The binder covers a mostly helical surface of its target, a DUF4286 domain-containing protein from unclassified Bacteroidota. Two helical stretches, rich in charged and polar side chains, form most of this surface, with a short loop and part of a strand alongside.

Target sequence: MYIYNVTIKIDKSIEEEWLKWMNTEHIQEVIGTGLFHDYSFMELLEPQDEDGRTFVVQYYTNSLDKYNEYSTQHAMALRDKGIEKFGQQFVAFRTLLKKHI

The binder is an antibody Fv, and its starting sequences are: VH: DVQLQESGPSLVKPSQTLSLTCSVTGDSVAHMAWSWIRKFPGNRLEYMGYVPFNENPYYNPSLKSRISITRDTSKNQYYLDLNSVTTEDTATYYCANYIVGYWGQGTLVTVSA VL: DIVLTQSPATLSVTPGNSVSLSCRASQSVSSNLHWYQQKSHESPRLLIKYASYLESGIPSRFRGRGRGTRFRLSINSVETEDFGMYFCQQDYKRPYTFGGGTKLEIK

A model of the two together, with the target as the first chain:
Amino acid sequence: MYIYNVTIKIDKSIEEEWLKWMNTEHIQEVIGTGLFHDYSFMELLEPQDEDGRTFVVQYYTNSLDKYNEYSTQHAMALRDKGIEKFGQQFVAFRTLLKKHI
Amino acid sequence: DVQLQESGPSLVKPSQTLSLTCSVTGDSVAHMAWSWIRKFPGNRLEYMGYVPFNENPYYNPSLKSRISITRDTSKNQYYLDLNSVTTEDTATYYCANYIVGYWGQGTLVTVSA
Amino acid sequence: DIVLTQSPATLSVTPGNSVSLSCRASQSVSSNLHWYQQKSHESPRLLIKYASYLESGIPSRFRGRGRGTRFRLSINSVETEDFGMYFCQQDYKRPYTFGGGTKLEIK
């Protein structure tokens, strides 16, 4: 199983709007591609960050081909929507994980 | 191969509820987001909404108080309910996946007294 | 709501000639614009996703381009099977909307 892992640090000023957007729109759009069969959405509690909160969203797939389709065909368009809405008020770090156990 | 097939009544009276079923083969309704789209006379298309696998549906605000999209994973089906229909709801109704690459064949529903 | 305006409403072409169809958005949709074909008595078929990515199984004579508010679908050397309706659709901002369509017909 493969995990598309996105770690996001957000400014305090956008917390309410960003959380609403994630839960009601963005995650739905990523899942709506049909390329991931489940997700988890979590907050990083340690270490604590003085000026922002850090979240992790994980999207699960059993197919590297499905991840590659997402990465090459969908990811830029969906990332652009977030950048258009929130600008530089968040940063994201993206990794692909393979589950060993 | 994913295949979608709409079923339901072809004629509905004003003020009644329009109820349609989409039967899906080749994939599970639990694993993807599934949508309803309608085409009015005169070739106008409207995206009605979708139900994702987490069951938090999105509805077009123009239909929000009247529309419900639900699923039954045991039957591999998802459903459209549109309440309080009028003649303006006469259209061909399509089921489709969320990123719309697969469409059902469509079913014409006429709303007439 | 984001309005998508397609032009021309009808386009008459002799097979073998090339055409270009326009879709204009009332506000930016970035690259979140898709093109569909619908022939008589058939369901719509996805041709181009995200402005420029050709859907699997669609002939290479179809090409999409654009970003923001202006988009075009090009068909090089139109074939008789290409006649029908063409719709653009945006999924950038809810509610998602379709254009009014361009009818491609034989001259």

All structures and outcomes here come from computation, and none from measurement. Numbering is sequential along each chain and follows no antibody scheme. Binder residues carry the label VH or VL, and unlabelled residues belong to the target. Each variant is made from the running best, initially the starting design, and compared with it.

The first variant combines VH p.Tyr98Glu, VL p.Tyr53Arg and VL p.Tyr96Lys, and is less likely to bind, by the model. In the starting design, VH Tyr98 rests against Glu29 and Gly32, VL Tyr53 hydrogen-bonds to the Thr72 backbone, and VL Tyr96 hydrogen-bonds to Glu29. The variant cannot be placed reliably, so its contacts are unknown, although a new carboxylate near Glu29 might be repelled. The starting design stays.

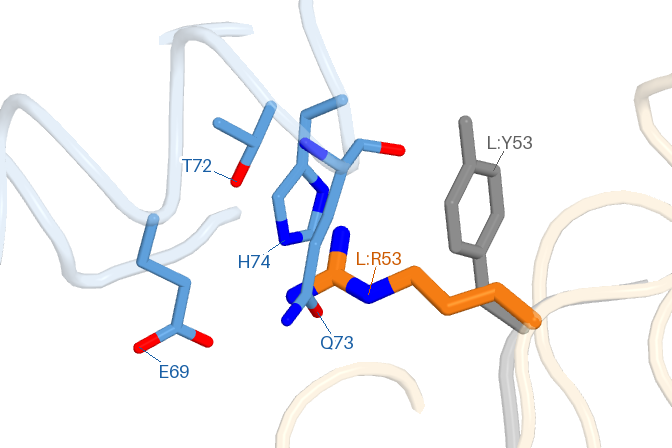
VL p.Tyr53Arg is overlaid on the earlier pose, with the old side chain gray, the new one orange, and target Glu69, Thr72, Gln73 and His74 blue. Throughout, dashed lines are the polar contacts of just the one model drawn; the text counts only contacts that most of the models share.

With VH p.Phe53Leu and VH p.Tyr98His, the modelled likelihood of binding is about unchanged. VH Leu53 keeps Ile31 and gives up the phenyl ring's contacts with His37, Asp38 and Tyr39, but adds a backbone hydrogen bond with Gln28. VH His98 leaves Gly32 yet still lays a ring against Glu29. Gains and losses may balance, and neither substitution is kept.

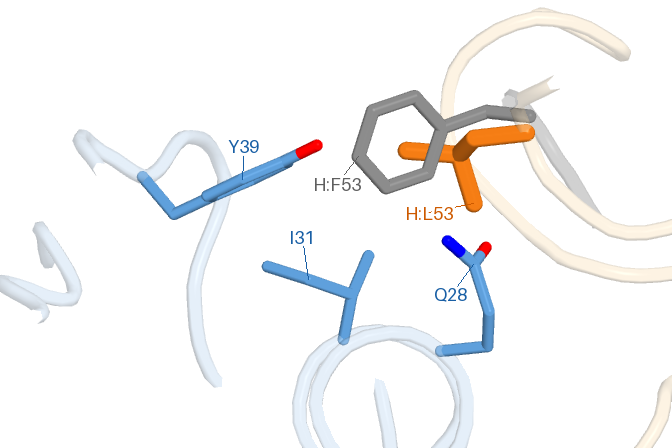
VH p.Phe53Leu is shown near Gln28, Ile31 and Tyr39, with the old binder overlaid on the new pose.

Pairing VH p.Phe53His with VL p.Ser31Arg makes binding more likely, by the model. VH His53 retains Ile31 and Tyr39 from the earlier contacts. Where VL Ser31 only grazes Ala77, the longer VL Arg31 lies against Met76 and Ala77 and forms a salt bridge with Asp80. VH Tyr98 also gains a hydrogen bond to Glu29. The charge pairing plausibly helps, though its effect is not isolated, and both substitutions carry forward.

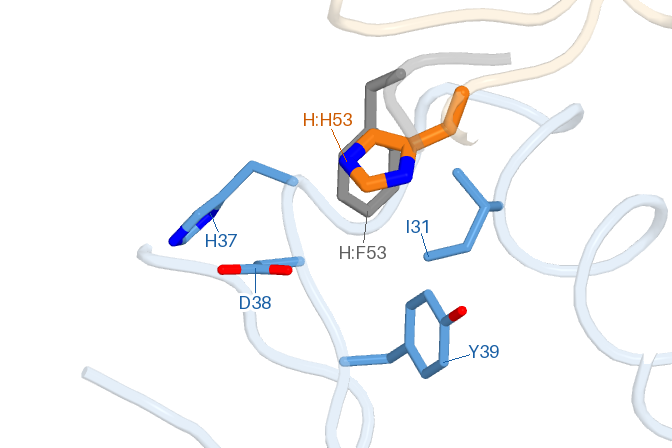
VH p.Phe53His is shown beside Ile31, His37, Asp38 and Tyr39.

The variant VH p.Asn54Tyr is predicted to be less likely to bind. In the running best, VH Asn54 lightly brushes Asn23, Gln28 and Tyr39. No dependable pose emerges with tyrosine, so crowding by the larger ring is only a conjecture. Asparagine is retained.

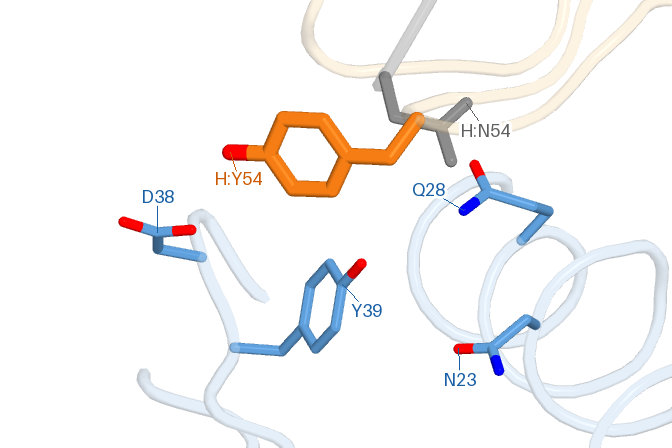
VH p.Asn54Tyr appears with Asn23, Gln28, Asp38 and Tyr39.

Together, VH p.Ile99Asn, VH p.Gly101Ala and VL p.Tyr92Trp give a variant that the model finds more likely to bind. VH Asn99 exchanges the isoleucine's contact with Thr33 for a hydrogen bond to the Gly32 backbone. VL Trp92 preserves the backbone hydrogen bond with Lys81 and the packing against Lys81 and Glu84, and its broader ring also reaches Asp80. VH position 101 has no lasting contact in either form, and VH Tyr98 loses its hydrogen bond to Glu29. The credit cannot be divided, and all three substitutions enter the running best.

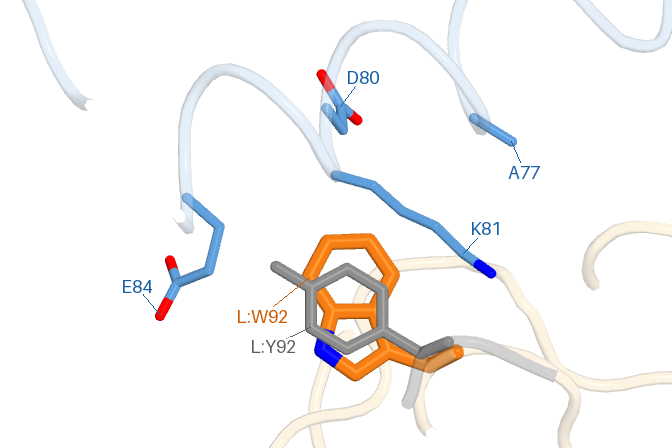
VL p.Tyr92Trp is shown with Ala77, Asp80, Lys81 and Glu84.

On its own, VH p.Tyr98Leu leaves the design far less likely to bind, by the model. Leucine still meets Gly32 but loses the tyrosine's contact with Glu29. Because histidine keeps that contact in the earlier neutral pair, a flat ring against Glu29 appears to be what matters. Tyrosine stays.

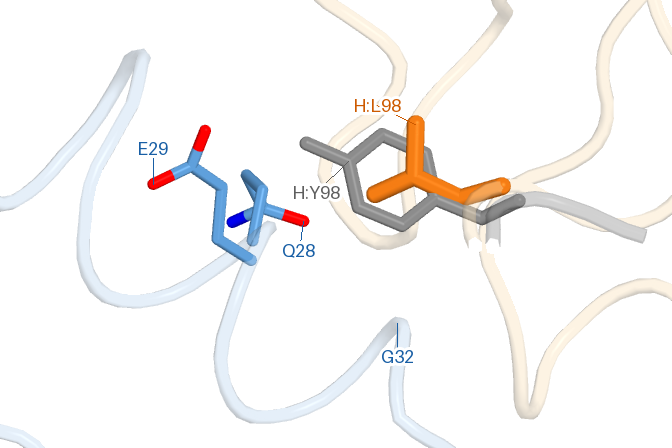
VH p.Tyr98Leu appears beside Gln28, Glu29 and Gly32.

A variant carrying VL p.Arg94Tyr and VL p.Tyr96Phe is computed to be less likely to bind. The first substitution removes the positive charge paired with Glu25, and the second removes the hydroxyl bonded to Glu29. Neither new ring holds a steady contact, and VH Tyr50 loses its hydrogen bond to Gln28. These glutamates seem to prefer polar partners, and the pair is dropped.

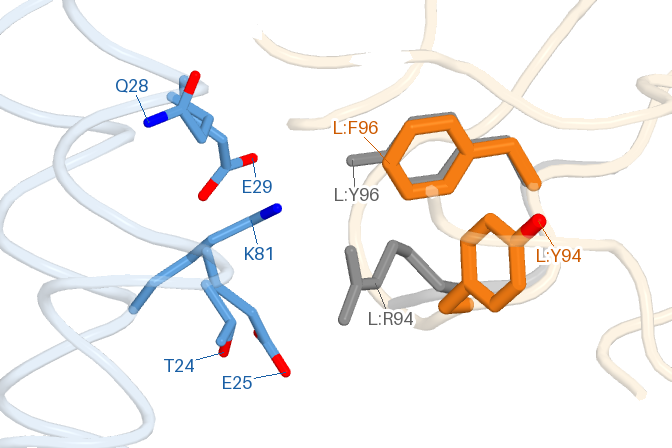
VL p.Arg94Tyr and VL p.Tyr96Phe are shown with Thr24, Glu25, Gln28, Glu29 and Lys81.

Combining VH p.Pro52Leu, VL p.Arg31Phe and VL p.Tyr50Arg makes binding far less likely in the model. VH Leu52 adds Thr24 to the existing Gln28 contact, and VL Phe31 touches Met76, as the arginine does at this stage. VL Arg50 keeps the hydrogen bond to His74 but loses the ring's packing across Gln73, His74 and Ala77. That loss is the most visible candidate cause, though the other substitutions may contribute. None is kept.

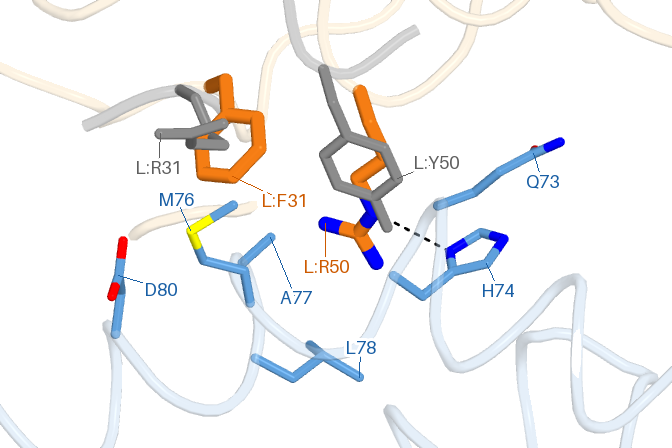
VL p.Tyr50Arg and VL p.Arg31Phe appear with Gln73, His74, Met76 and Ala77.

With VH p.Tyr50Arg, VH p.Asn54Met and VH p.Asn99Leu, the model rates the design far less likely to bind. VH Arg50 only skims Gln28 and Glu29, forfeiting the hydrogen bond to Gln28. VH Met54 gains packing against Tyr39, while VH Leu99 trades the Gly32 hydrogen bond for contact with Thr33 and His74. The salt bridge from VL Arg94 to Glu25 also disappears. The added nonpolar contact apparently fails to repay the polar losses, and the running best stands.

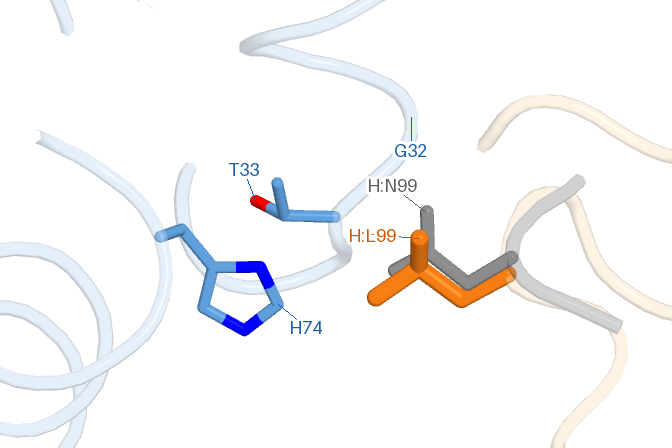
VH p.Asn99Leu is shown near Gly32, Thr33 and His74.

The set VH p.Met32Gln, VL p.Asn32Ser and VL p.Tyr53Ile yields a design more likely to bind, by the model. VH Gln32 sits against Gly34 as methionine does, and VL Ser32 remains at the fringe of Ala77 and Lys81. VL Ile53 keeps Gln73 but loses the hydrogen bond to the Thr72 backbone. These contacts do not explain the gain. All three substitutions carry forward.

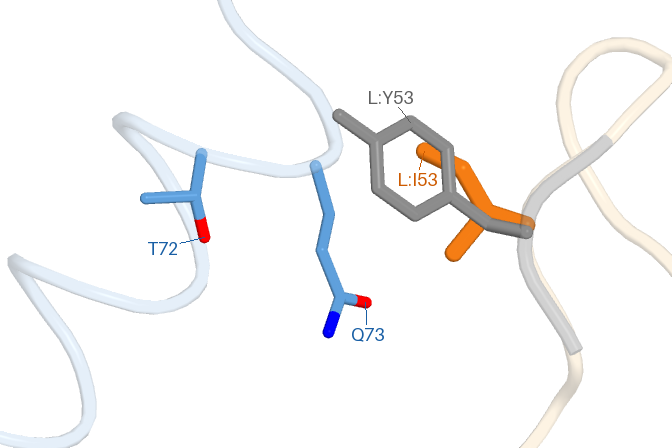
VL p.Tyr53Ile appears beside Thr72 and Gln73.

After VH p.Asn99Lys, VL p.Tyr50Gln and VL p.Tyr96Val, binding is predicted to be far less likely. The substitutions remove, respectively, the amide bonded to Gly32, the ring spanning Gln73, His74 and Ala77, and a ring now only loosely near Glu29 and Lys81. Without a trustworthy pose, the cause cannot be assigned. The variant is set aside.

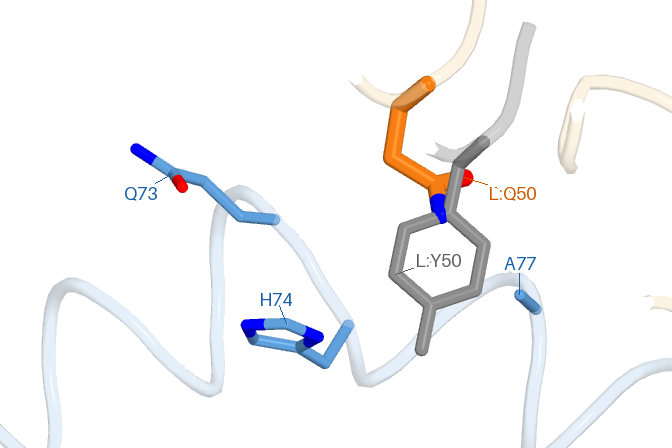
VL p.Tyr50Gln is shown with Gln73, His74 and Ala77.

The single substitution VL p.Asp91Ser makes the design more likely to bind, according to the model. Both residues form the same backbone hydrogen bond with Lys81, so the contacts offer no explanation. One possibility is that a small neutral side chain is easier to shield from water than a carboxylate. Serine joins the running best.

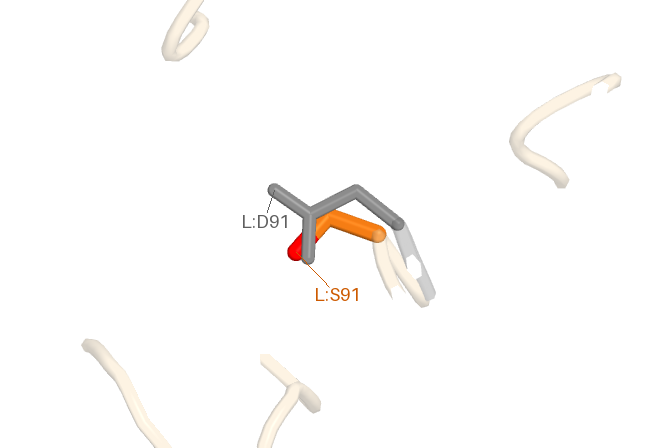
VL p.Asp91Ser is shown with no target residue near enough to be drawn.

A variant with VH p.His31Met, VH p.Asn99Tyr and VL p.Tyr50Ala is far less likely to bind, by the model. Both replaced VH residues make only glancing contacts in the running best, whereas VL Tyr50 lies along the helix and hydrogen-bonds to His74. Losing this ring is a plausible cause, but the new pose is too uncertain to confirm it. Nothing is carried forward.

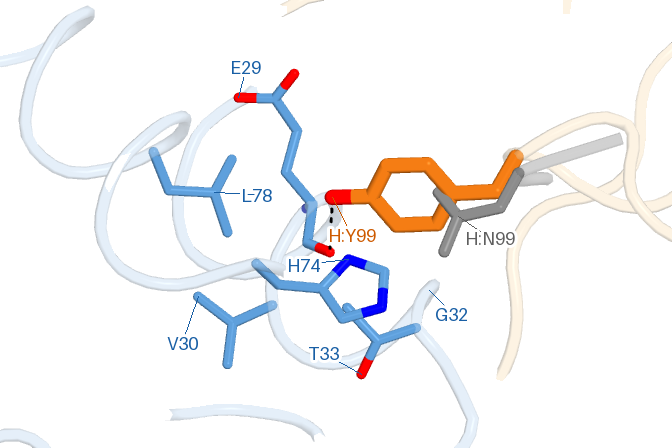
VH p.Asn99Tyr appears with Glu29, Gly32, Thr33 and His74.

For VL p.Ser32Leu, VL p.Trp92Tyr and VL p.Tyr96Ala together, the computed likelihood of binding falls sharply. VL Leu32 closes onto Ala77 and Lys81, VL Tyr92 swaps packing against Asp80 and Glu84 for a hydrogen bond to Glu84, and VL Ala96 falls out of contact. VL Ser30 shifts its hydrogen bond from Asp80 to Glu84, and VL Ser91 loses its bond with Lys81. This suggests an unfavorable rearrangement around Lys81, and the variant is dropped.

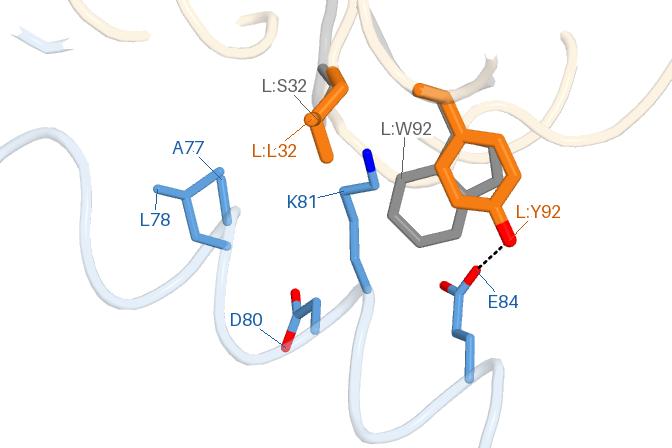
VL p.Trp92Tyr and VL p.Ser32Leu are shown with Ala77, Asp80, Lys81 and Glu84.

Joining VH p.Ala33Gly to VL p.Arg94Ser makes binding far less likely in the model. VH Gly33 loses only a marginal contact with Gly32. VL Ser94, short and neutral, loses the arginine's hydrogen bond to the Thr24 backbone and its packing and salt bridge with Glu25. The bond from VH Tyr50 to Gln28 goes too. The arginine is probably the larger loss, and neither substitution is kept.

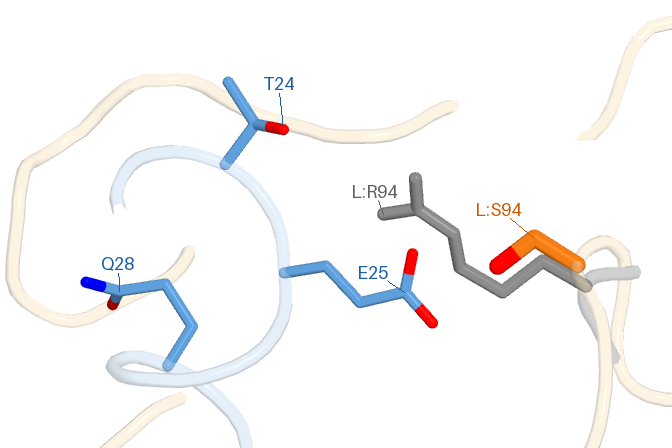
VL p.Arg94Ser appears near Thr24, Glu25 and Gln28.

The combination of VL p.Trp92Phe, VL p.Arg94Ser and VL p.Tyr96Arg is predicted to be less likely to bind. VL Phe92 leaves Asp80 and moves its backbone hydrogen bond to Lys85, VL Ser94 scarcely reaches Glu25, and VL Arg96 gains a salt bridge with Glu29. VH contacts also shift, with new hydrogen bonds to the Thr24 and Glu29 backbones but losses at Gln28, Ile31 and Gly34. The new bonds may compensate in part, but the running best is unchanged.

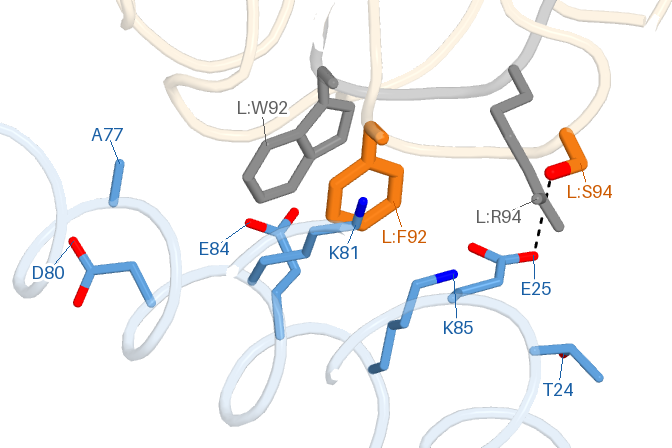
VL p.Trp92Phe and VL p.Arg94Ser are shown with Thr24, Glu25, Asp80, Lys81, Glu84 and Lys85.

With VL p.Trp92Asp alone, the design is far less likely to bind, by the model. The backbone hydrogen bond with Lys81 survives, but the indole's packing across Asp80, Lys81 and Glu84 vanishes, and a negative charge now sits near Glu84. VL Ser30 also loses its bond to Asp80. Lost packing and repulsion probably act together, and tryptophan stays.

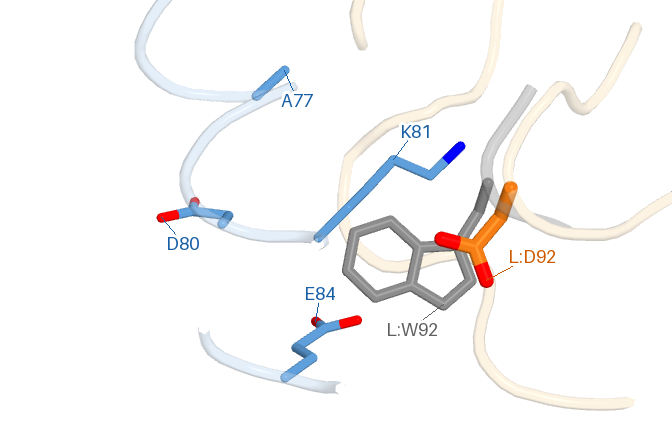
VL p.Trp92Asp appears beside Ala77, Asp80, Lys81 and Glu84.

The overall best design carries p.Met32Gln, p.Phe53His, p.Ile99Asn and p.Gly101Ala in VH, and p.Ser31Arg, p.Asn32Ser, p.Tyr53Ile, p.Asp91Ser and p.Tyr92Trp in VL. Its interface is predicted with confidence, and the model finds it far more likely to bind than the starting design.

Final sequences: VH: DVQLQESGPSLVKPSQTLSLTCSVTGDSVAHQAWSWIRKFPGNRLEYMGYVPHNENPYYNPSLKSRISITRDTSKNQYYLDLNSVTTEDTATYYCANYNVAYWGQGTLVTVSA VL: DIVLTQSPATLSVTPGNSVSLSCRASQSVSRSLHWYQQKSHESPRLLIKYASILESGIPSRFRGRGRGTRFRLSINSVETEDFGMYFCQQSWKRPYTFGGGTKLEIK

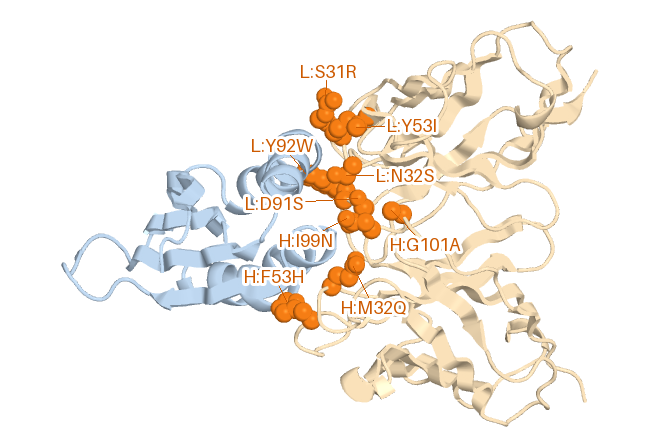
The whole final complex is shown with the target pale blue, the binder pale orange, and side chains that differ from the start as orange spheres.

The predictions favor aromatic rings laid against the target's helices: VH Tyr98 on Glu29 and Gly32, VL Trp92 across Asp80, Lys81 and Glu84, and VL Tyr50 across Gln73, His74 and Ala77. Single substitutions support the first two, while the third rests on combined changes. Around these rings, the favored design supplies positive partners for acidic residues, VL Arg94 for Glu25 and the unvaried VL Arg67 for Asp80. It also has a hydrogen bond from VH Tyr50 to Gln28, and VH His53 against Ile31 and Tyr39.

Serine is preferred to aspartate at VL position 91, while VH Asn99 and VL Arg31 have support only as members of favorable sets. The predictions argue against leucine at VH position 98, a carboxylate beside Glu84 and tyrosine at VH position 54. They also disfavor every tested combination that replaces VL Tyr50, VL Arg94 or VL Tyr96, even when it adds contacts elsewhere.